Biochemist: The target is a DUF2018 domain-containing protein from an unclassified Arcobacter: MPNYEALFEDEDDLFAGTPKSKFLDAIKNANTQIVDEELDRIIEKYAIMELLLSENKGDDFDINRVLEQYSLKNSQQVEEMKKSLYIEFTGEVIQRLDS

The starting nanobody is: QVQLVQSGGGLVQAGGSLRLSCAASVRDFSEFFMGWYRQAPGKQRELVADIIGKRYASYADSGKGRFTISRDNAKNTVYLQMNRLKPEDTAVYYCHAIYYKNGGLSAWGQGTQVTVSS

This is the structural model for those sequences.
Amino acid sequence: MPNYEALFEDEDDLFAGTPKSKFLDAIKNANTQIVDEELDRIIEKYAIMELLLSENKGDDFDINRVLEQYSLKNSQQVEEMKKSLYIEFTGEVIQRLDS
Amino acid sequence: QVQLVQSGGGLVQAGGSLRLSCAASVRDFSEFFMGWYRQAPGKQRELVADIIGKRYASYADSGKGRFTISRDNAKNTVYLQMNRLKPEDTAVYYCHAIYYKNGGLSAWGQGTQVTVSS
């Protein structure tokens, strides 16, 4: 039988858990230094993205309002991206734990 | 493209053991989350076990204590050791891989039949 390519149907059943719960479990198993470094990486990425979004905007630019409007209009797309990011961040933590 | 080639499986008597293998044609196997699923006729596909990294394994209740997932990154291979098999373990078993970077590219193996006779 050929393989199924039903990639999206397995997103919530990938693990014994969800993408979010697997990430939280990985964090629980990491030492304080790994957790601190991963959080700093996330904050740095967010800082860079905020700076890029704010470039060449007027004085009344409000990034929080822009993000809120985007989330309201694109809630499913945002949710799917969150799942993908939980998977990616889990892998980054696990690579540190395995090293 | 990620190619997963399964081997092992077959017919075994209740109480017996089988080891399933799944070899991946990838460059960076350590960057893949690996798992085993099974599907019996007329039932939904269900997770059996997964392993992330070298040693972080999780198991569904149906095989906990009897099944062991492991991986050998040097051979690009994941294994499922199934002990004390029961007739209700009869199913097609599928290897599954997720590349954790870039949004999680995934692939499935071709499936292998496991039949446990009483």

Where do they meet?

Structural biologist: All structures and binding outcomes here are computed, not measured. Numbering runs sequentially along each chain. The target offers a loop bearing Phe15 and Ala16, beside helical surfaces carrying Lys22 and the stretch from Ile87 to Asp98. The nanobody uses all three CDR loops and some framework.

Biochemist: The first round is Y56F/G103I. Would I regret ordering it?

Structural biologist: No, predicted binding improves, making this the working design. In CDR2, Phe56 keeps tyrosine's contacts with target Ile94 and Leu97 and adds Asn29. In CDR3, Gly103 only grazes target Ser84, whereas isoleucine rests against Ile87. Both replacements plausibly suit these nonpolar patches, but their contributions cannot be separated.

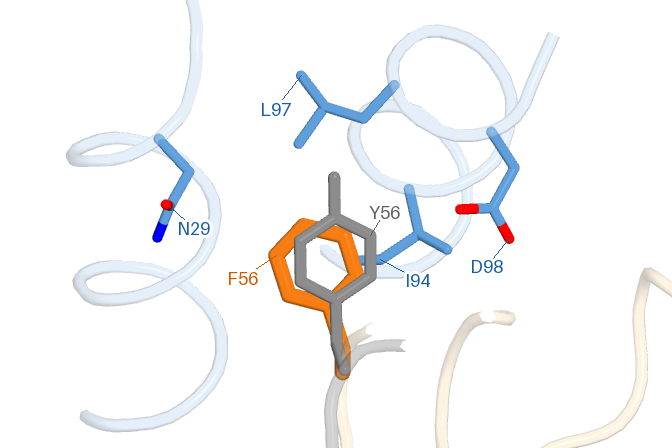
Y56F, with the old side chain gray, the new one orange, and target Asn29, Ile94, Leu97 and Asp98 blue. Dashes in these pictures mark polar contacts in a single prediction; the text goes by what most predictions agree on, which may be fewer bonds.

Biochemist: Does K54R/Y59R enhance binding?

Structural biologist: No, predicted binding is greatly diminished, with no reliable placement of the nanobody. In CDR2, Lys54 packs against and hydrogen-bonds with target Asp98, while Tyr59 has no consistent partner. Arginine might disturb the fit around Asp98, though either replacement could be responsible.

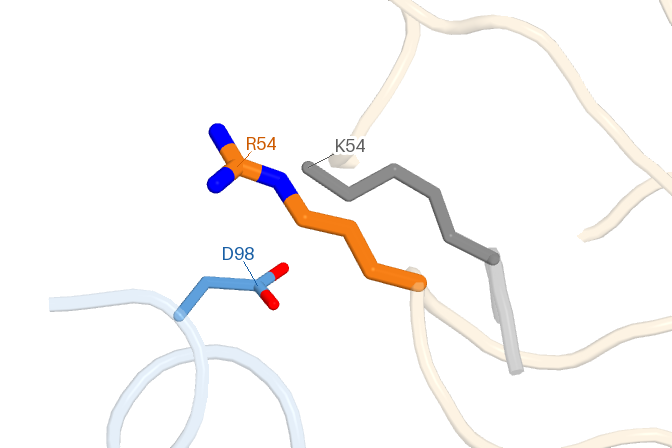
K54R beside target Asp98.

Biochemist: How would you characterise F56W?

Structural biologist: Essentially unchanged binding in the model, so Phe56 stays. Tryptophan retains target Ile94 and Leu97 and trades Asn29 for Asp25 and Ala26. The larger ring apparently fits without adding much.

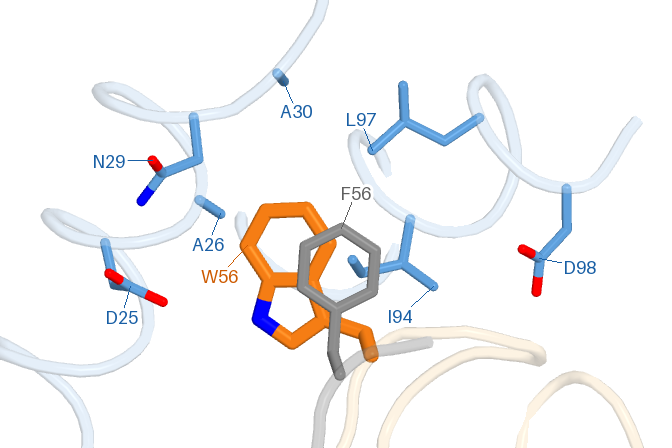
F56W among target Asp25, Ala26, Asn29, Ile94 and Leu97.

Biochemist: What is the net effect of F33Y?

Structural biologist: A loss in predicted binding. Phe33 in CDR1 lies against target Leu14, Ile87, Thr90 and Gly91. Tyrosine gives up Leu14 and Thr90, meets Phe15, and hydrogen-bonds to the backbone of Ile87 and Gly91. Those bonds may not repay the cost of burying a hydroxyl.

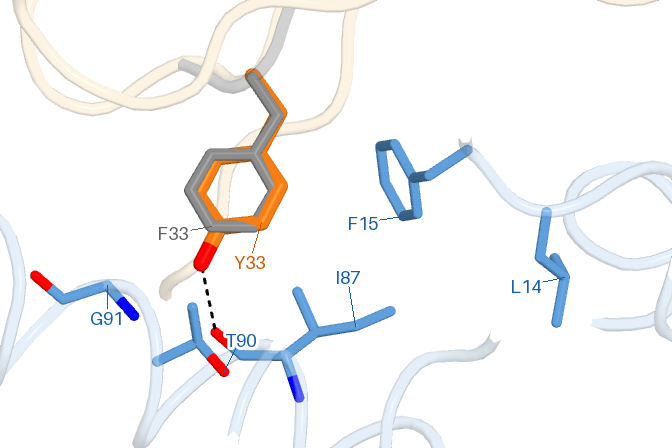
F33Y with target Leu14, Phe15, Ile87, Thr90 and Gly91.

Biochemist: Does binding go down with F33D/F56W?

Structural biologist: Yes, it is predicted to fall steeply, and no dependable complex emerges. Since Trp56 alone is tolerated, Asp33 is the likely cause: it puts a charge where a ring covers the target's largely nonpolar surface around Ile87 and Gly91.

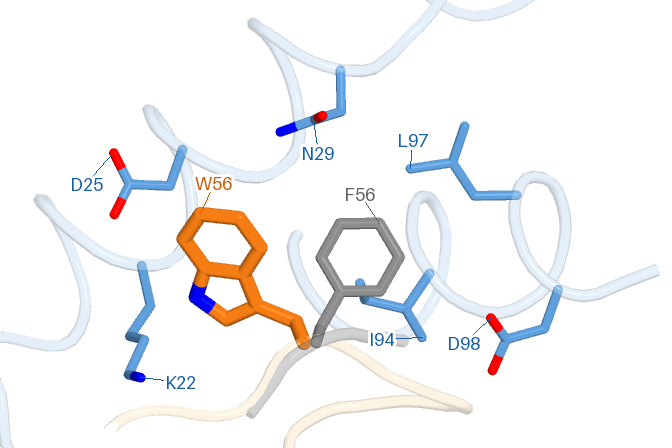
F56W laid onto the earlier design's pose, near target Lys22, Asp25, Asn29, Ile94 and Leu97.

Biochemist: Would I regret ordering Y100N?

Structural biologist: Probably; computed binding is much worse. Tyr100 in CDR3 spans target Ile87, Glu88, Gly91, Glu92 and Gln95, and hydrogen-bonds to Glu92. Asparagine is presumably too small to cover that helix face, though the variant's pose is too uncertain to assign contacts.

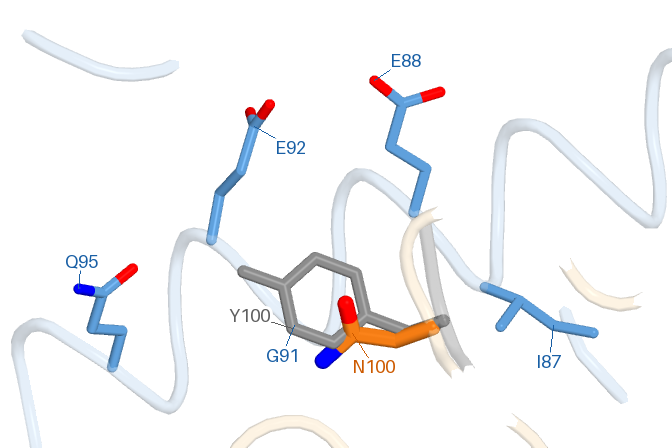
Y100N with target Ile87, Glu88, Gly91, Glu92 and Gln95.

Biochemist: Is binding enhanced by R55N?

Structural biologist: Yes, in the prediction, and Asn55 joins the working design. Either residue at this CDR2 position only brushes target Asp98. Elsewhere, binder Asp50 regains a contact with target Phe15 lost in the first round, but the local contacts do not explain the gain.

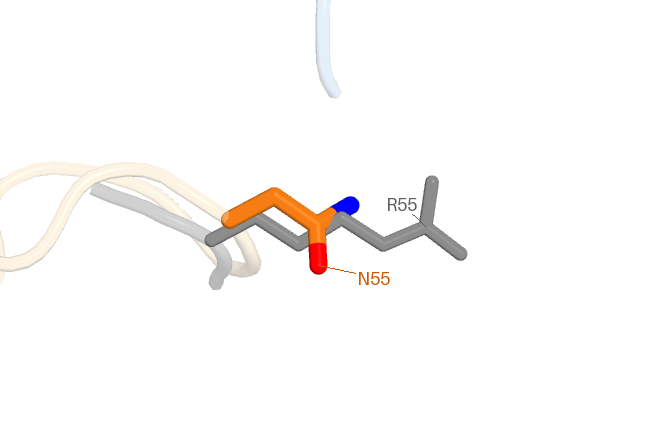
R55N, with no target residue close enough to draw.

Biochemist: Characterise the outcome of I52L.

Structural biologist: Improved predicted binding, so it is carried forward. Ile52 in CDR2 touches target Ile94; leucine also reaches Phe15 and Lys22. The nanobody shifts, bringing its Tyr37, His96 and Ile98 against target Phe15. Tyr37 loses hydrogen bonds to the backbone of target Asp13 and Leu14, and Ile98 leaves Leu14. Moving the side chain's branch outward may let the binder enclose Phe15 better.

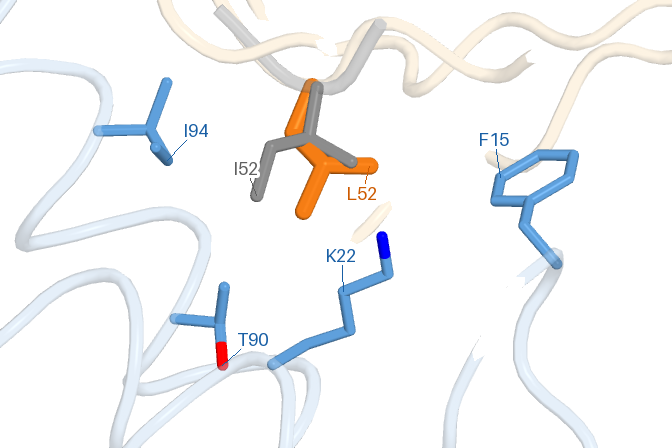
I52L among target Phe15, Lys22, Thr90 and Ile94.

Biochemist: What net effect does I103V have?

Structural biologist: Practically none on modelled binding, and Ile103 stays. Both side chains contact target Ile87, so the shorter one seems sufficient.

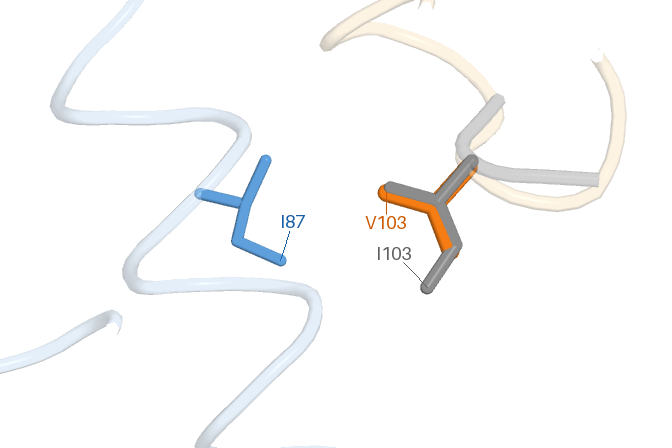
I103V beside target Ile87.

Biochemist: Does binding drop after N55R?

Structural biologist: Yes, it is predicted to drop. Asparagine only skims target Asp98, while arginine hydrogen-bonds to the backbone of Leu97. The contacts do not account for the loss, but it agrees with the earlier preference for asparagine.

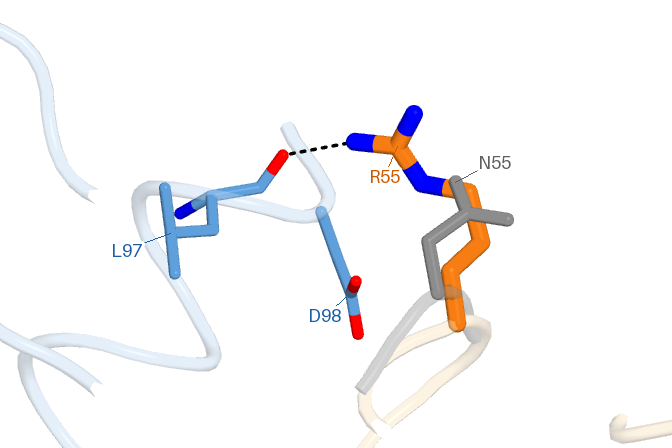
N55R near target Leu97 and Asp98.

Biochemist: Is F33S/I103L an order I would regret?

Structural biologist: Probably; expected binding is far weaker, and the model finds no convincing arrangement. Serine removes the ring now lying against target Phe15, Thr90 and Gly91, while leucine reshapes the side chain meeting Ile87. I suspect the missing ring, but neither replacement is tested alone.

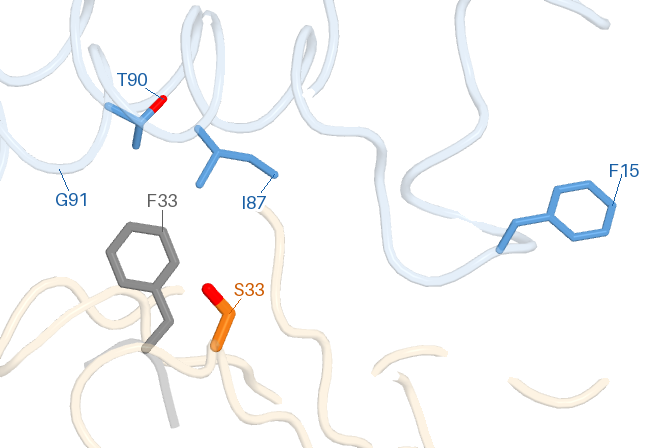
F33S with target Phe15, Ile87, Thr90 and Gly91.

Biochemist: Does G35R enhance binding?

Structural biologist: No, it sharply diminishes predicted binding. Gly35 in CDR1 sits at the edge of target Phe15, whereas arginine grazes Leu7 in a shifted complex. Binder Tyr37, Leu52 and His96 all lose Phe15. New contacts from binder Ser30 to target Gln95 and binder Ile103 to target Ser84 evidently do not compensate. Glycine probably leaves room for the target's ring.

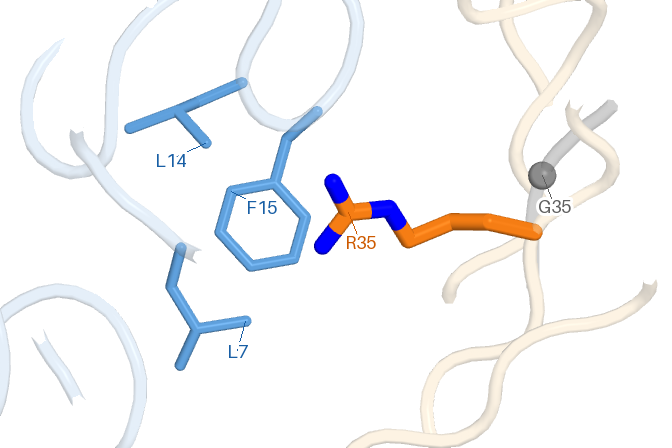
G35R near target Leu7, Leu14 and Phe15.

Biochemist: How would you describe binding with D50F?

Structural biologist: Severely impaired, by prediction. Asp50 in CDR2 touches target Phe15, hydrogen-bonds to the Ala16 backbone and forms a salt bridge with Lys22. Phenylalanine touches Phe15 and Lys22 but can make neither polar interaction, which likely explains the loss. Binder Leu52 and Ser58 also lose Lys22, and Tyr100 loses its packing against target Glu92.

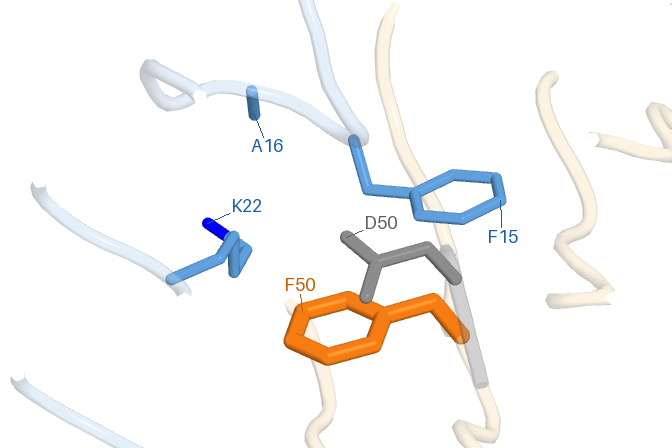
D50F with target Phe15, Ala16 and Lys22.

Biochemist: What is the net result of Y100V?

Structural biologist: A large loss in computed binding. Valine keeps only target Gly91, giving up Glu88, Gln95 and Glu92, hydrogen bond included. Hydrogen bonds from binder Ser30 to target Gln95 and binder Asp50 to target Ala16 also disappear. As with asparagine, a short side chain seems unable to replace tyrosine's reach.

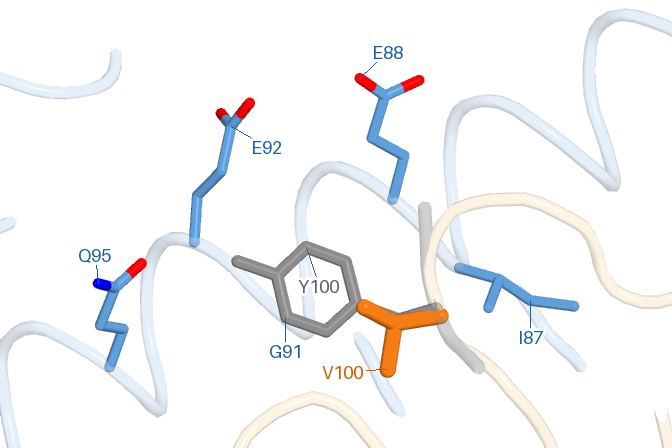
Y100V with target Ile87, Glu88, Gly91, Glu92 and Gln95.

Biochemist: Does binding go down with F33L?

Structural biologist: Yes, a long way in the model. Leucine keeps target Phe15 but loses Thr90 and Gly91. The nanobody moves, and its Tyr37, Asp50 and Leu52 come off Phe15, while its Leu52, Phe56 and Ile103 pick up target Thr90, Lys22 and Ser84, respectively. Being hydrophobic appears insufficient here without the flat ring.

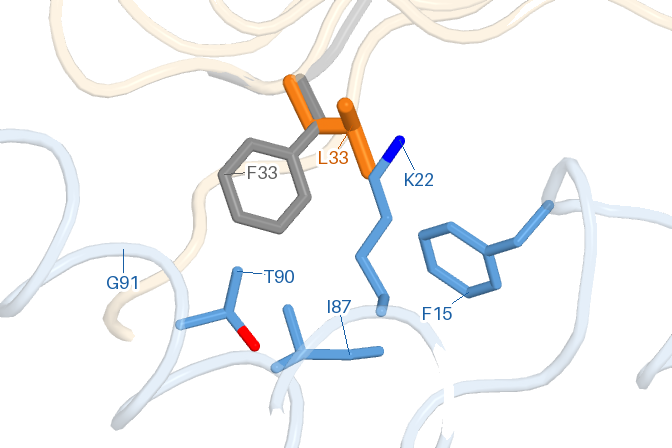
F33L among target Phe15, Lys22, Ile87, Thr90 and Gly91.

Biochemist: Would I regret choosing G53S?

Structural biologist: Probably; predicted binding is far worse. Gly53 in CDR2 lightly touches target Ile94 and Asp98. Serine adds a hydrogen bond to Asp98, while binder Tyr100 loses its bond to target Glu92. That exchange hardly explains so large a loss; perhaps the loop needs glycine's backbone freedom.

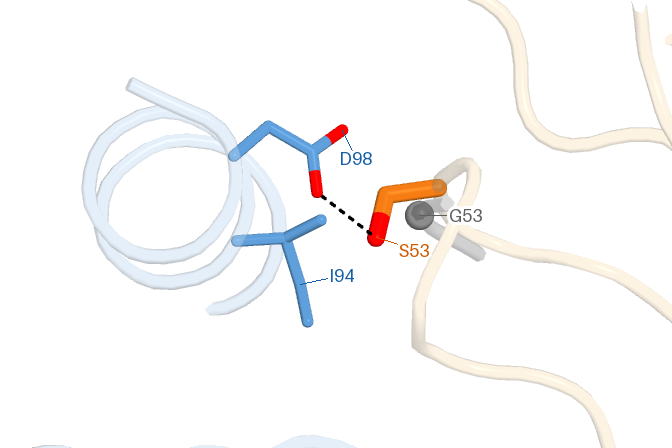
G53S beside target Ile94 and Asp98.

Biochemist: Which design is best overall?

Structural biologist: The one carrying I52L/R55N/Y56F/G103I: QVQLVQSGGGLVQAGGSLRLSCAASVRDFSEFFMGWYRQAPGKQRELVADILGKNFASYADSGKGRFTISRDNAKNTVYLQMNRLKPEDTAVYYCHAIYYKNIGLSAWGQGTQVTVSS

It is predicted to bind far better than the starting nanobody, with moderate confidence in the interface.

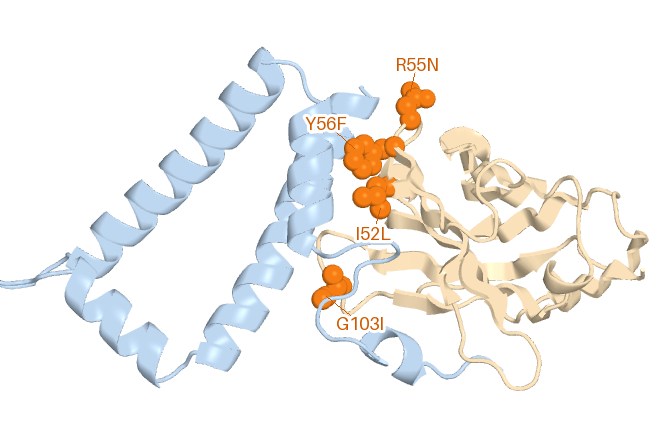
The whole complex, with the target pale blue, the binder pale orange and the I52L/R55N/Y56F/G103I side chains as orange spheres.

Biochemist: What does this target want from a binder?

Structural biologist: The predictions favor enclosing target Phe15 with binder Phe33, Tyr37, Leu47, Leu52, His96 and Ile98, with Gly35 leaving space. Phenylalanine is preferred at 33, and leucine over isoleucine at 52. Alongside, they favor binder Asp50, whose carboxylate can engage target Lys22 and the Ala16 backbone.

On the helices, they favor Tyr100 reaching target Glu92, phenylalanine or tryptophan at 56 against target Ile94, and isoleucine or valine at 103 against target Ile87. Near target Asp98, they favor keeping binder Gly53, Lys54 and Asn55.

They disfavor polar or nonaromatic replacements at 33, arginine at 35 or 55, losing the carboxylate at 50, and shortening 100. A new hydrogen bond is no guarantee either: Tyr33, Ser53 and Arg55 each add hydrogen bonding, yet all are predicted to weaken binding.